The target is the bacterial transcriptional regulatory protein LiaR.

Target sequence: MDTRVMIVDDHKMFRDGLRVLINAEPDMEVVGEAVDGREAVEMARRLLPDVVVMDISMPGMNGIEAMRHLIRDRPEVKVIMLSMYSSGPLVQSVIAAGAAGYVLKGSDFAELAAAIRSARGRLGR

Starting nanobody, numbered sequentially along its chain: QVQLQESGGGLVQAGGSLRLSCAASGHTSSIKVMGWFRQAPGKEREFVGAIIRIGDLTSYADSVKDRFTISRDNAKNTVYLEMNNLKPEDTAVYYCAAQNLNIWPLDDEDNYKYWGQGTQVTVSS

Folding the sequences together gives this model.
């Protein structure tokens, strides 16, 4: 009953760190990694992740645009957005696009793990 | 742990105004969203509005959007619901709720971890 997580971020060291931390949790696993929004959309069609953890700021197709495509393709997918930023207009756009949650980059990993669990179907906290 | 306590409910004439307070205590620095829900007799509990710390945003149900205002006093760890132009259909027990995560949609009560005990608002004709 592992939550199947896909990571989308253009920074290799950050993705590698998240992969290790997520895979260390007993109830989740990383099933794929993408470096931009277009790859994320294509990969999600094949891997069918439960949760996508996605950076907002990426070259090319940004994370909000990628999220719209992901949700259009599979409305059941849960997208958690990661950002260094928290401006009102940005957060409002993320909500409007249908994100399941929002985590600031730099937060403790425990916060991201809790968000993944909550988004996947409100698994135990 | 977070504890929430509503106050300010009572009996008010249609067209009148009332201000509810939700005081938070305990580990209040962890709170990311404060929401208001209400339950009329014989009906399901419904979303009224929420205030989101990230982005400093408020969101409201359509039925109350132009009449109700949510505000926050960070020094007192208190959120207010100002209700204007009250109608008999606003009669309900009003609940304060909180998340220690940014999990959306805001109108899904299952996304809220902490709940107050409720305060009765009765709007007479």

All structures and outcomes here are computed, with each edit's effect inferred from a predicted complex rather than measured.

The N102F variant is predicted to bind far less avidly than the incumbent, which for now is the starting design. In CDR3, binder N102 rests against target Y102 and shares a backbone hydrogen bond with it. Phenylalanine keeps both interactions, but binder I54 loses target Y102, and binder W104 loses target V94 and A99. The ring seems to unsettle its neighbours.

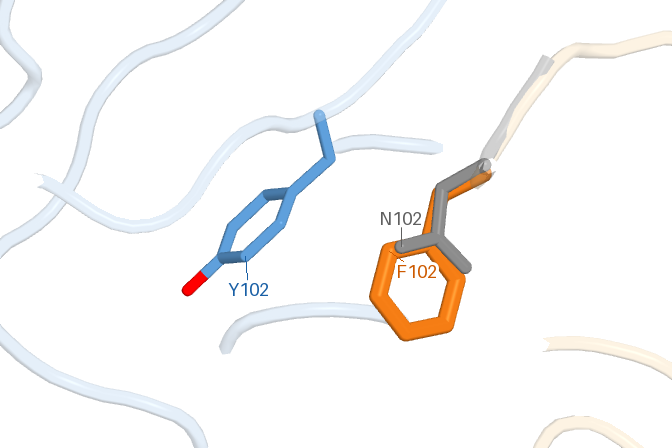
N102F beside target Y102, with the old side chain in gray, the new one in orange and target residues in blue. Dashes in these pictures mark polar contacts in a single prediction; some don't hold up in repeat predictions, and the text doesn't count them.

Taken alone, N102V is expected to bind about as tightly as the incumbent. Valine preserves the backbone bond and the packing with target Y102, while binder L101 gains contact with target E111. The asparagine amide appears dispensable, but with no advantage to valine, N102 stays.

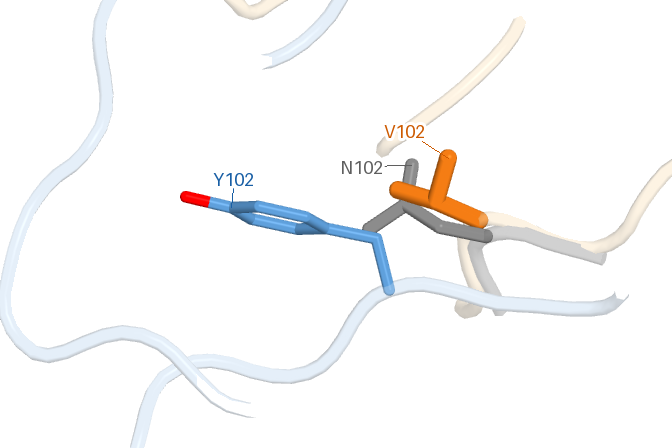
N102V with target Y102.

For L101F, the predicted verdict is strongly destabilizing for binding. Binder L101, in CDR3, lies against A114 on a target helix. With phenylalanine, the model cannot place the nanobody reliably. A rigid ring may fit poorly against this helix, though there are no dependable new contacts to confirm that.

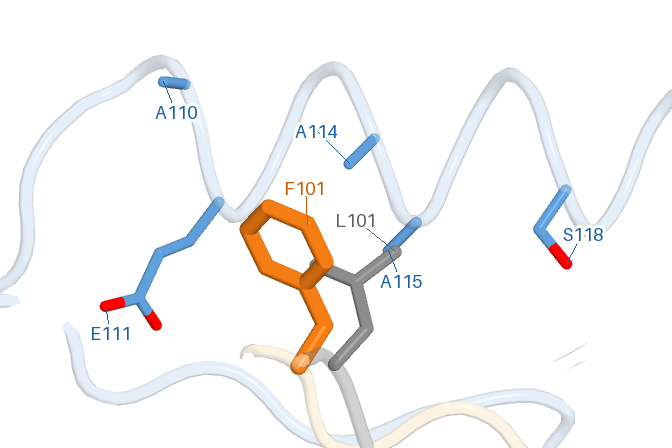
L101F with target A110, E111, A114, A115 and S118.

What L57V+I103L produces is essentially unaltered predicted binding. In CDR2, the shorter V57 still touches target G88 and Q92 but no longer reaches V91. In CDR3, L103 meets target A115 and S118 just as isoleucine does. These conservative swaps are tolerated together, and the incumbent stands.

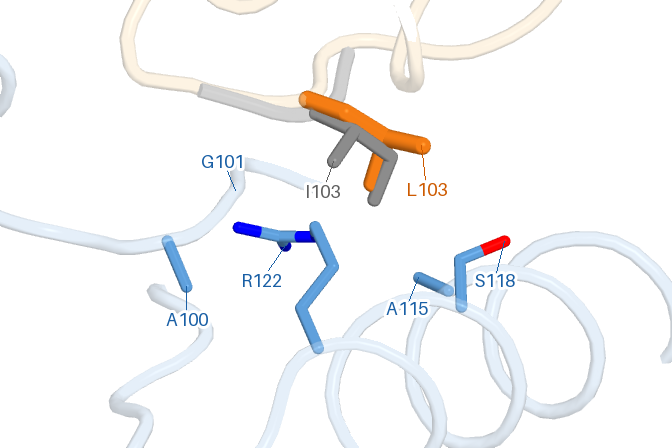
I103L with target A100, G101, A115, S118 and R122.

The I52L+I103L variant is predicted to bind more avidly than the incumbent and takes its place. Binder position 52, in CDR2, only grazes target I95 with either side chain, and position 103 keeps target A115 and S118. Binder L101 gains target E111, but that also happens with N102V, to no benefit. The contacts do not explain the improvement, and this pair alone cannot tell us which edit matters.

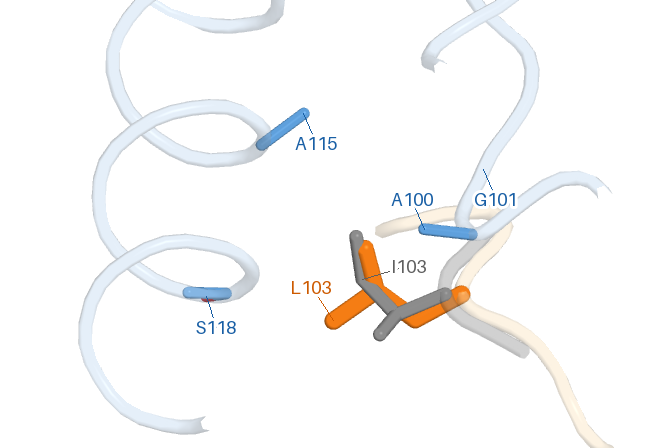
I103L with target A100, G101, A115 and S118.

G55H+L57F is expected to bind much less tightly than the incumbent. In CDR2, binder G55 makes a backbone-to-backbone hydrogen bond with target S86. Histidine instead bonds to that backbone through its side chain and leans against target S86 and S87. Binder F57 trades target G88 for I95, and binder I54 loses S86. The added bulk probably displaces the loop, though either edit could be responsible.

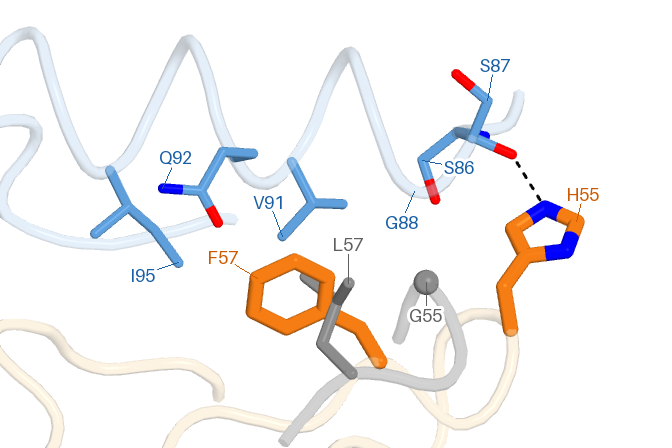
G55H+L57F with target S86, S87, G88, V91, Q92 and I95.

The computed verdict on N102G is a large loss of binding, and no trustworthy complex emerges. Glycine could in principle keep the backbone bond to target Y102, but it has no side chain to lay against the ring and makes CDR3 more flexible. This position seems to need some bulk, although less than phenylalanine brings.

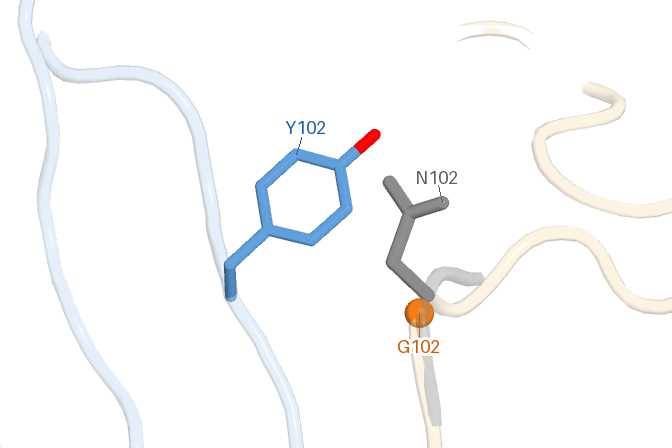
N102G with target Y102.

L101P produces far weaker predicted binding. The incumbent's leucine touches target E111 and A114, whereas the proline variant has no dependable placement. Proline shortens the side chain's reach and restricts the backbone, which may distort the adjoining stretch of CDR3 that bonds to the target.

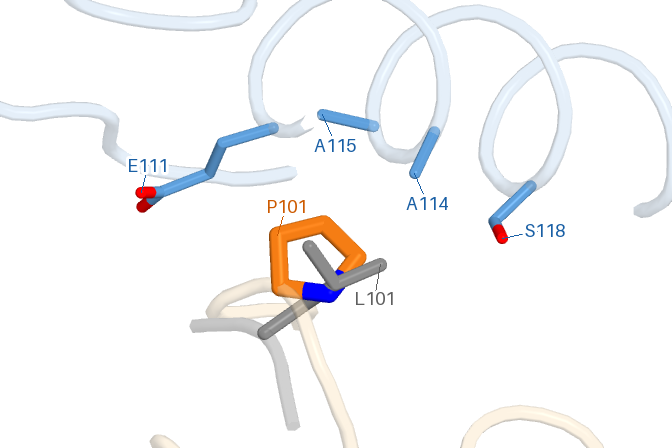
L101P with target E111, A114, A115 and S118.

The L103G+D110E variant is likely, by prediction, to bind far less avidly than the incumbent. Binder L103 covers target A115 and S118, and binder D110, also in CDR3, forms a salt bridge with target R125. The variant's position on the target is uncertain. Removing a hydrophobic side chain looks more disruptive than lengthening an acidic one, but the edits are not tested separately.

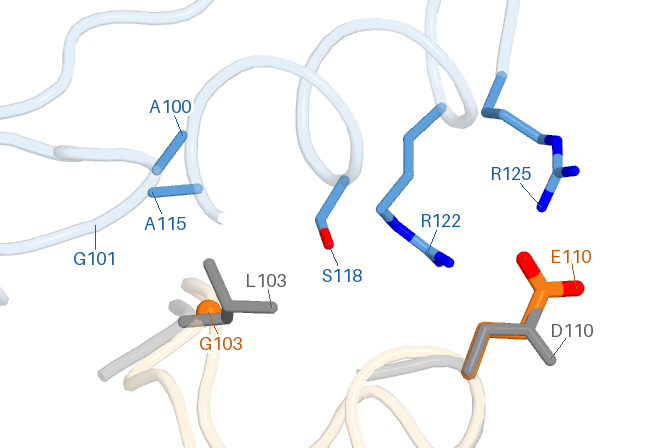
L103G+D110E laid onto the earlier design's pose, with target A100, G101, A115, S118, R122 and R125.

Taken together, L101F+N102F is expected to bind much less tightly than the incumbent. Rings replace the binder leucine beside target E111 and A114 and the asparagine beside target Y102, and the model finds no convincing arrangement. Each edit is damaging alone in the starting design, and pairing them offers no rescue.

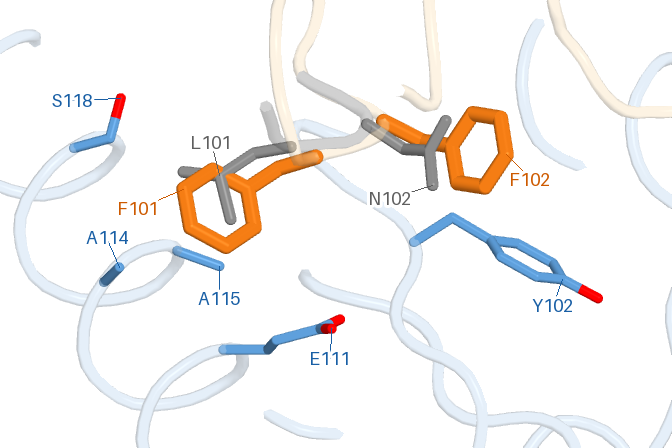
L101F+N102F with target Y102, E111, A114, A115 and S118.

For L103I, the predicted verdict is neutral for binding, so L103 stays. Isoleucine keeps target A115 and S118, and binder I54 picks up target L104. This variant is simply the starting design with I52L. Because it matches the incumbent, I52L probably accounts for the earlier gain.

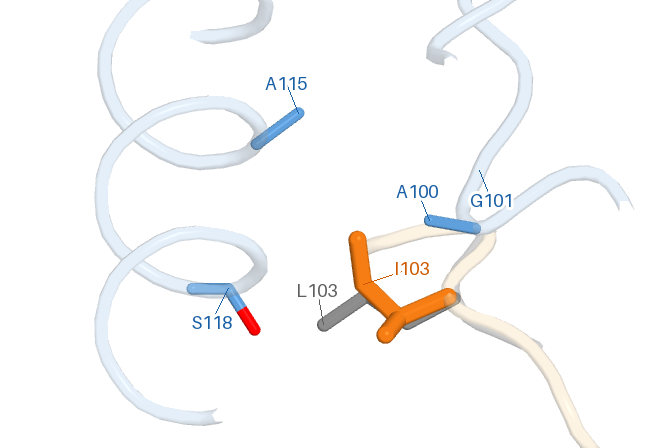
L103I with target A100, G101, A115 and S118.

What L103W produces is much weaker predicted binding, with no well-defined complex. Leucine and isoleucine both fit against target A115 and S118, so the likely problem is that tryptophan's broad ring system needs more room than this part of the helix offers.

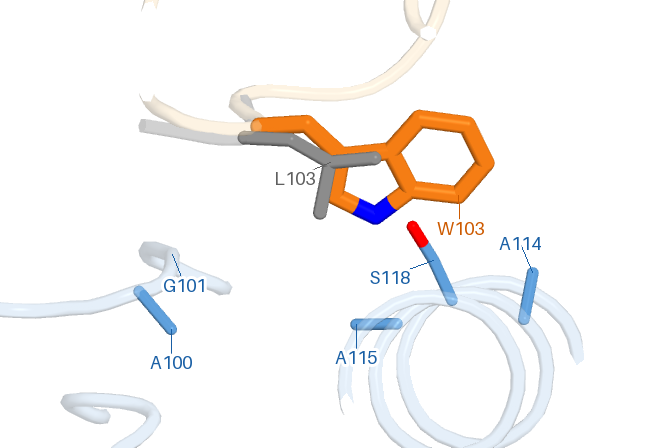
L103W with target A100, G101, A114, A115 and S118.

The N102D+L103I variant is predicted to bind far less avidly than the incumbent. The model cannot settle on a placement, so the contacts with target Y102, A115 and S118 can no longer be traced. Since L103I alone is neutral, suspicion falls on aspartate. It is nearly the shape of asparagine, but its charge may be costly to shield from water against target Y102.

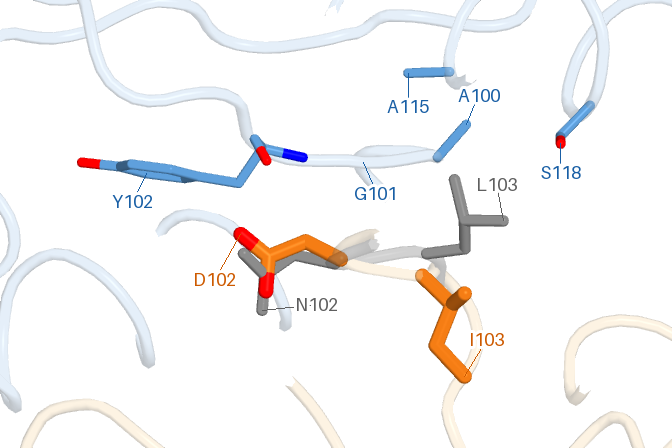
N102D+L103I laid onto the earlier design's pose, with target A100, G101, Y102, A115 and S118.

K32N+D110Y is expected to bind much less tightly than the incumbent. Binder K32, in CDR1, forms a salt bridge with target E111, while asparagine holds no lasting contact. Binder Y110 only brushes target R125, giving up the aspartate's salt bridge, and binder G55 loses its backbone bond to target S86. Lost charge pairing is a plausible cause, though we cannot divide the cost between the edits.

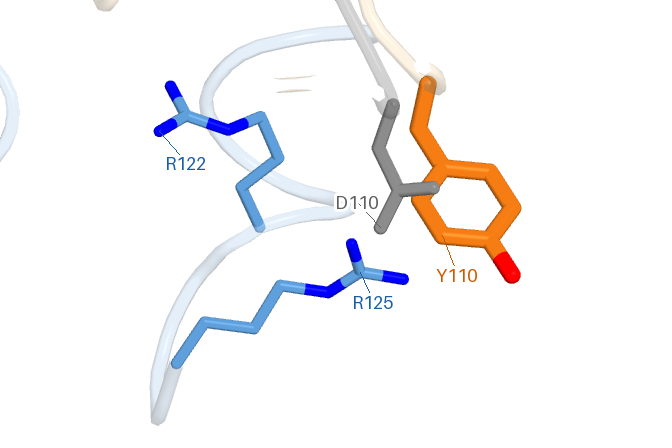
D110Y with target R122 and R125.

The computed verdict on G55D is destabilizing for binding. Aspartate touches target S87 and G88 and hydrogen-bonds to the G88 backbone, but glycine's backbone bond to target S86 disappears. Histidine loses that bond too, suggesting that glycine allows a close backbone approach which new side-chain contacts do not make up for.

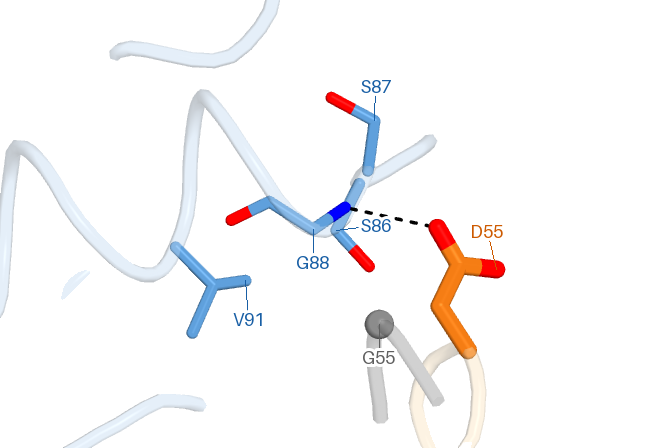
G55D with target S86, S87, G88 and V91.

L52V produces weaker predicted binding. The shorter valine loses leucine's faint contact with target I95, and binder I54's added contact with target L104 does not compensate. Valine and isoleucine both branch next to the backbone and both fare worse than leucine here, so leucine may help by shaping CDR2 as well as by its reach.

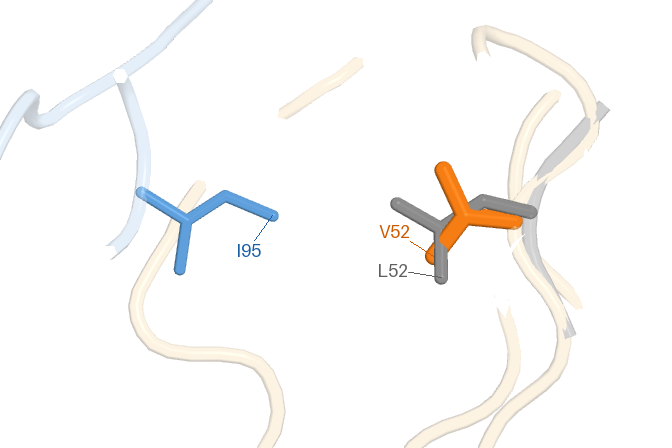
L52V with target I95.

The W104F variant is predicted to bind more avidly than the incumbent and replaces it. Binder W104, in CDR3, lies in a largely hydrophobic patch of target V91, V94, I95, A99, G101 and Y102, with a backbone bond to target A100. Phenylalanine gives up V91 and V94 but keeps the rest, settles against A100 and gains a hydrogen bond from its backbone to target R122. Binder I54 also gains target L104. The smaller ring may let the loop seat more closely.

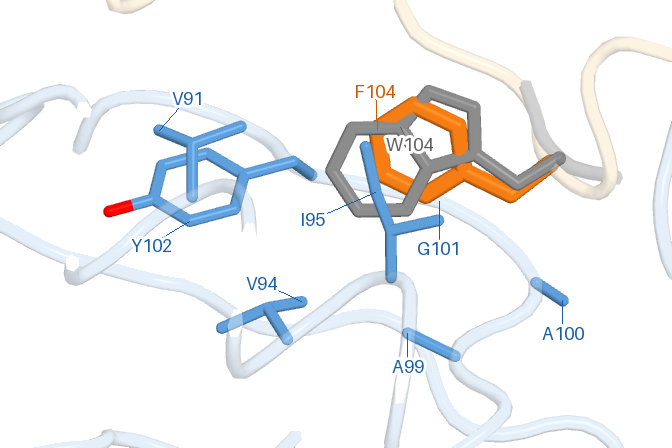
W104F with target V91, V94, I95, A99, A100, G101 and Y102.

Taken alone, L57W is expected to bind less tightly than the incumbent, so L57 stays. Leucine touches target G88, V91 and Q92. Tryptophan exchanges V91 for I95, and binder I54 loses target L104. Losing V91 is tolerated in the V57 variant, so the likelier trouble is a bulky ring shifting CDR2.

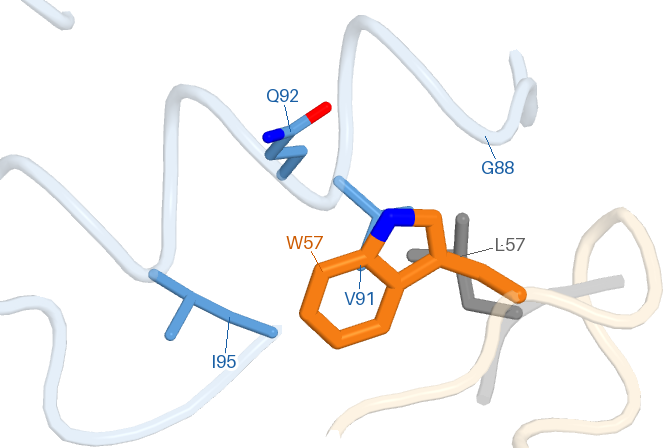
L57W with target G88, V91, Q92 and I95.

The best design overall carries I52L+I103L+W104F. Its interface is confidently modelled, and it is predicted to bind far better than the starting nanobody.

Final sequence: QVQLQESGGGLVQAGGSLRLSCAASGHTSSIKVMGWFRQAPGKEREFVGAILRIGDLTSYADSVKDRFTISRDNAKNTVYLEMNNLKPEDTAVYYCAAQNLNLFPLDDEDNYKYWGQGTQVTVSS

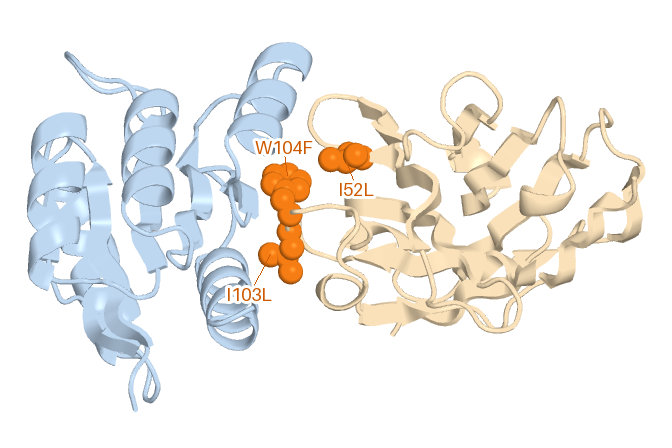
The whole final complex, with the target in pale blue, the binder in pale orange and side chains that differ from the start as orange spheres.

Against LiaR, the predictions favor a CDR3 that bonds backbone to backbone with target A100 and Y102 and presents closely fitting side chains. Binder 104 does better with phenylalanine than tryptophan in the patch around target I95 and Y102. Binder 101 suits leucine against target E111 and A114, and 103 suits leucine or isoleucine against target A115 and S118. Binder 102 takes a modest, uncharged residue, either asparagine or valine.

In CDR2, the predictions favor leucine at 52, glycine at 55 for the backbone bond to target S86, and an aliphatic residue at 57 beside target G88 and Q92. Binder I54, never varied, supplies hydrophobic contact with target S86, V91, Y102 and L104. The favored design also pairs binder K32 with target E111, binder D108 with target R122 and binder D110 with target R125, although no variant isolates these salt bridges.

The choices to avoid, on these predictions, are aromatic rings at binder 57 and 101 to 103, proline at 101, glycine or aspartate at 102, valine at 52 and replacement of G55. Glycine at 103 and removal of the charges at 32 and 110 are also suspect, though seen only in paired edits.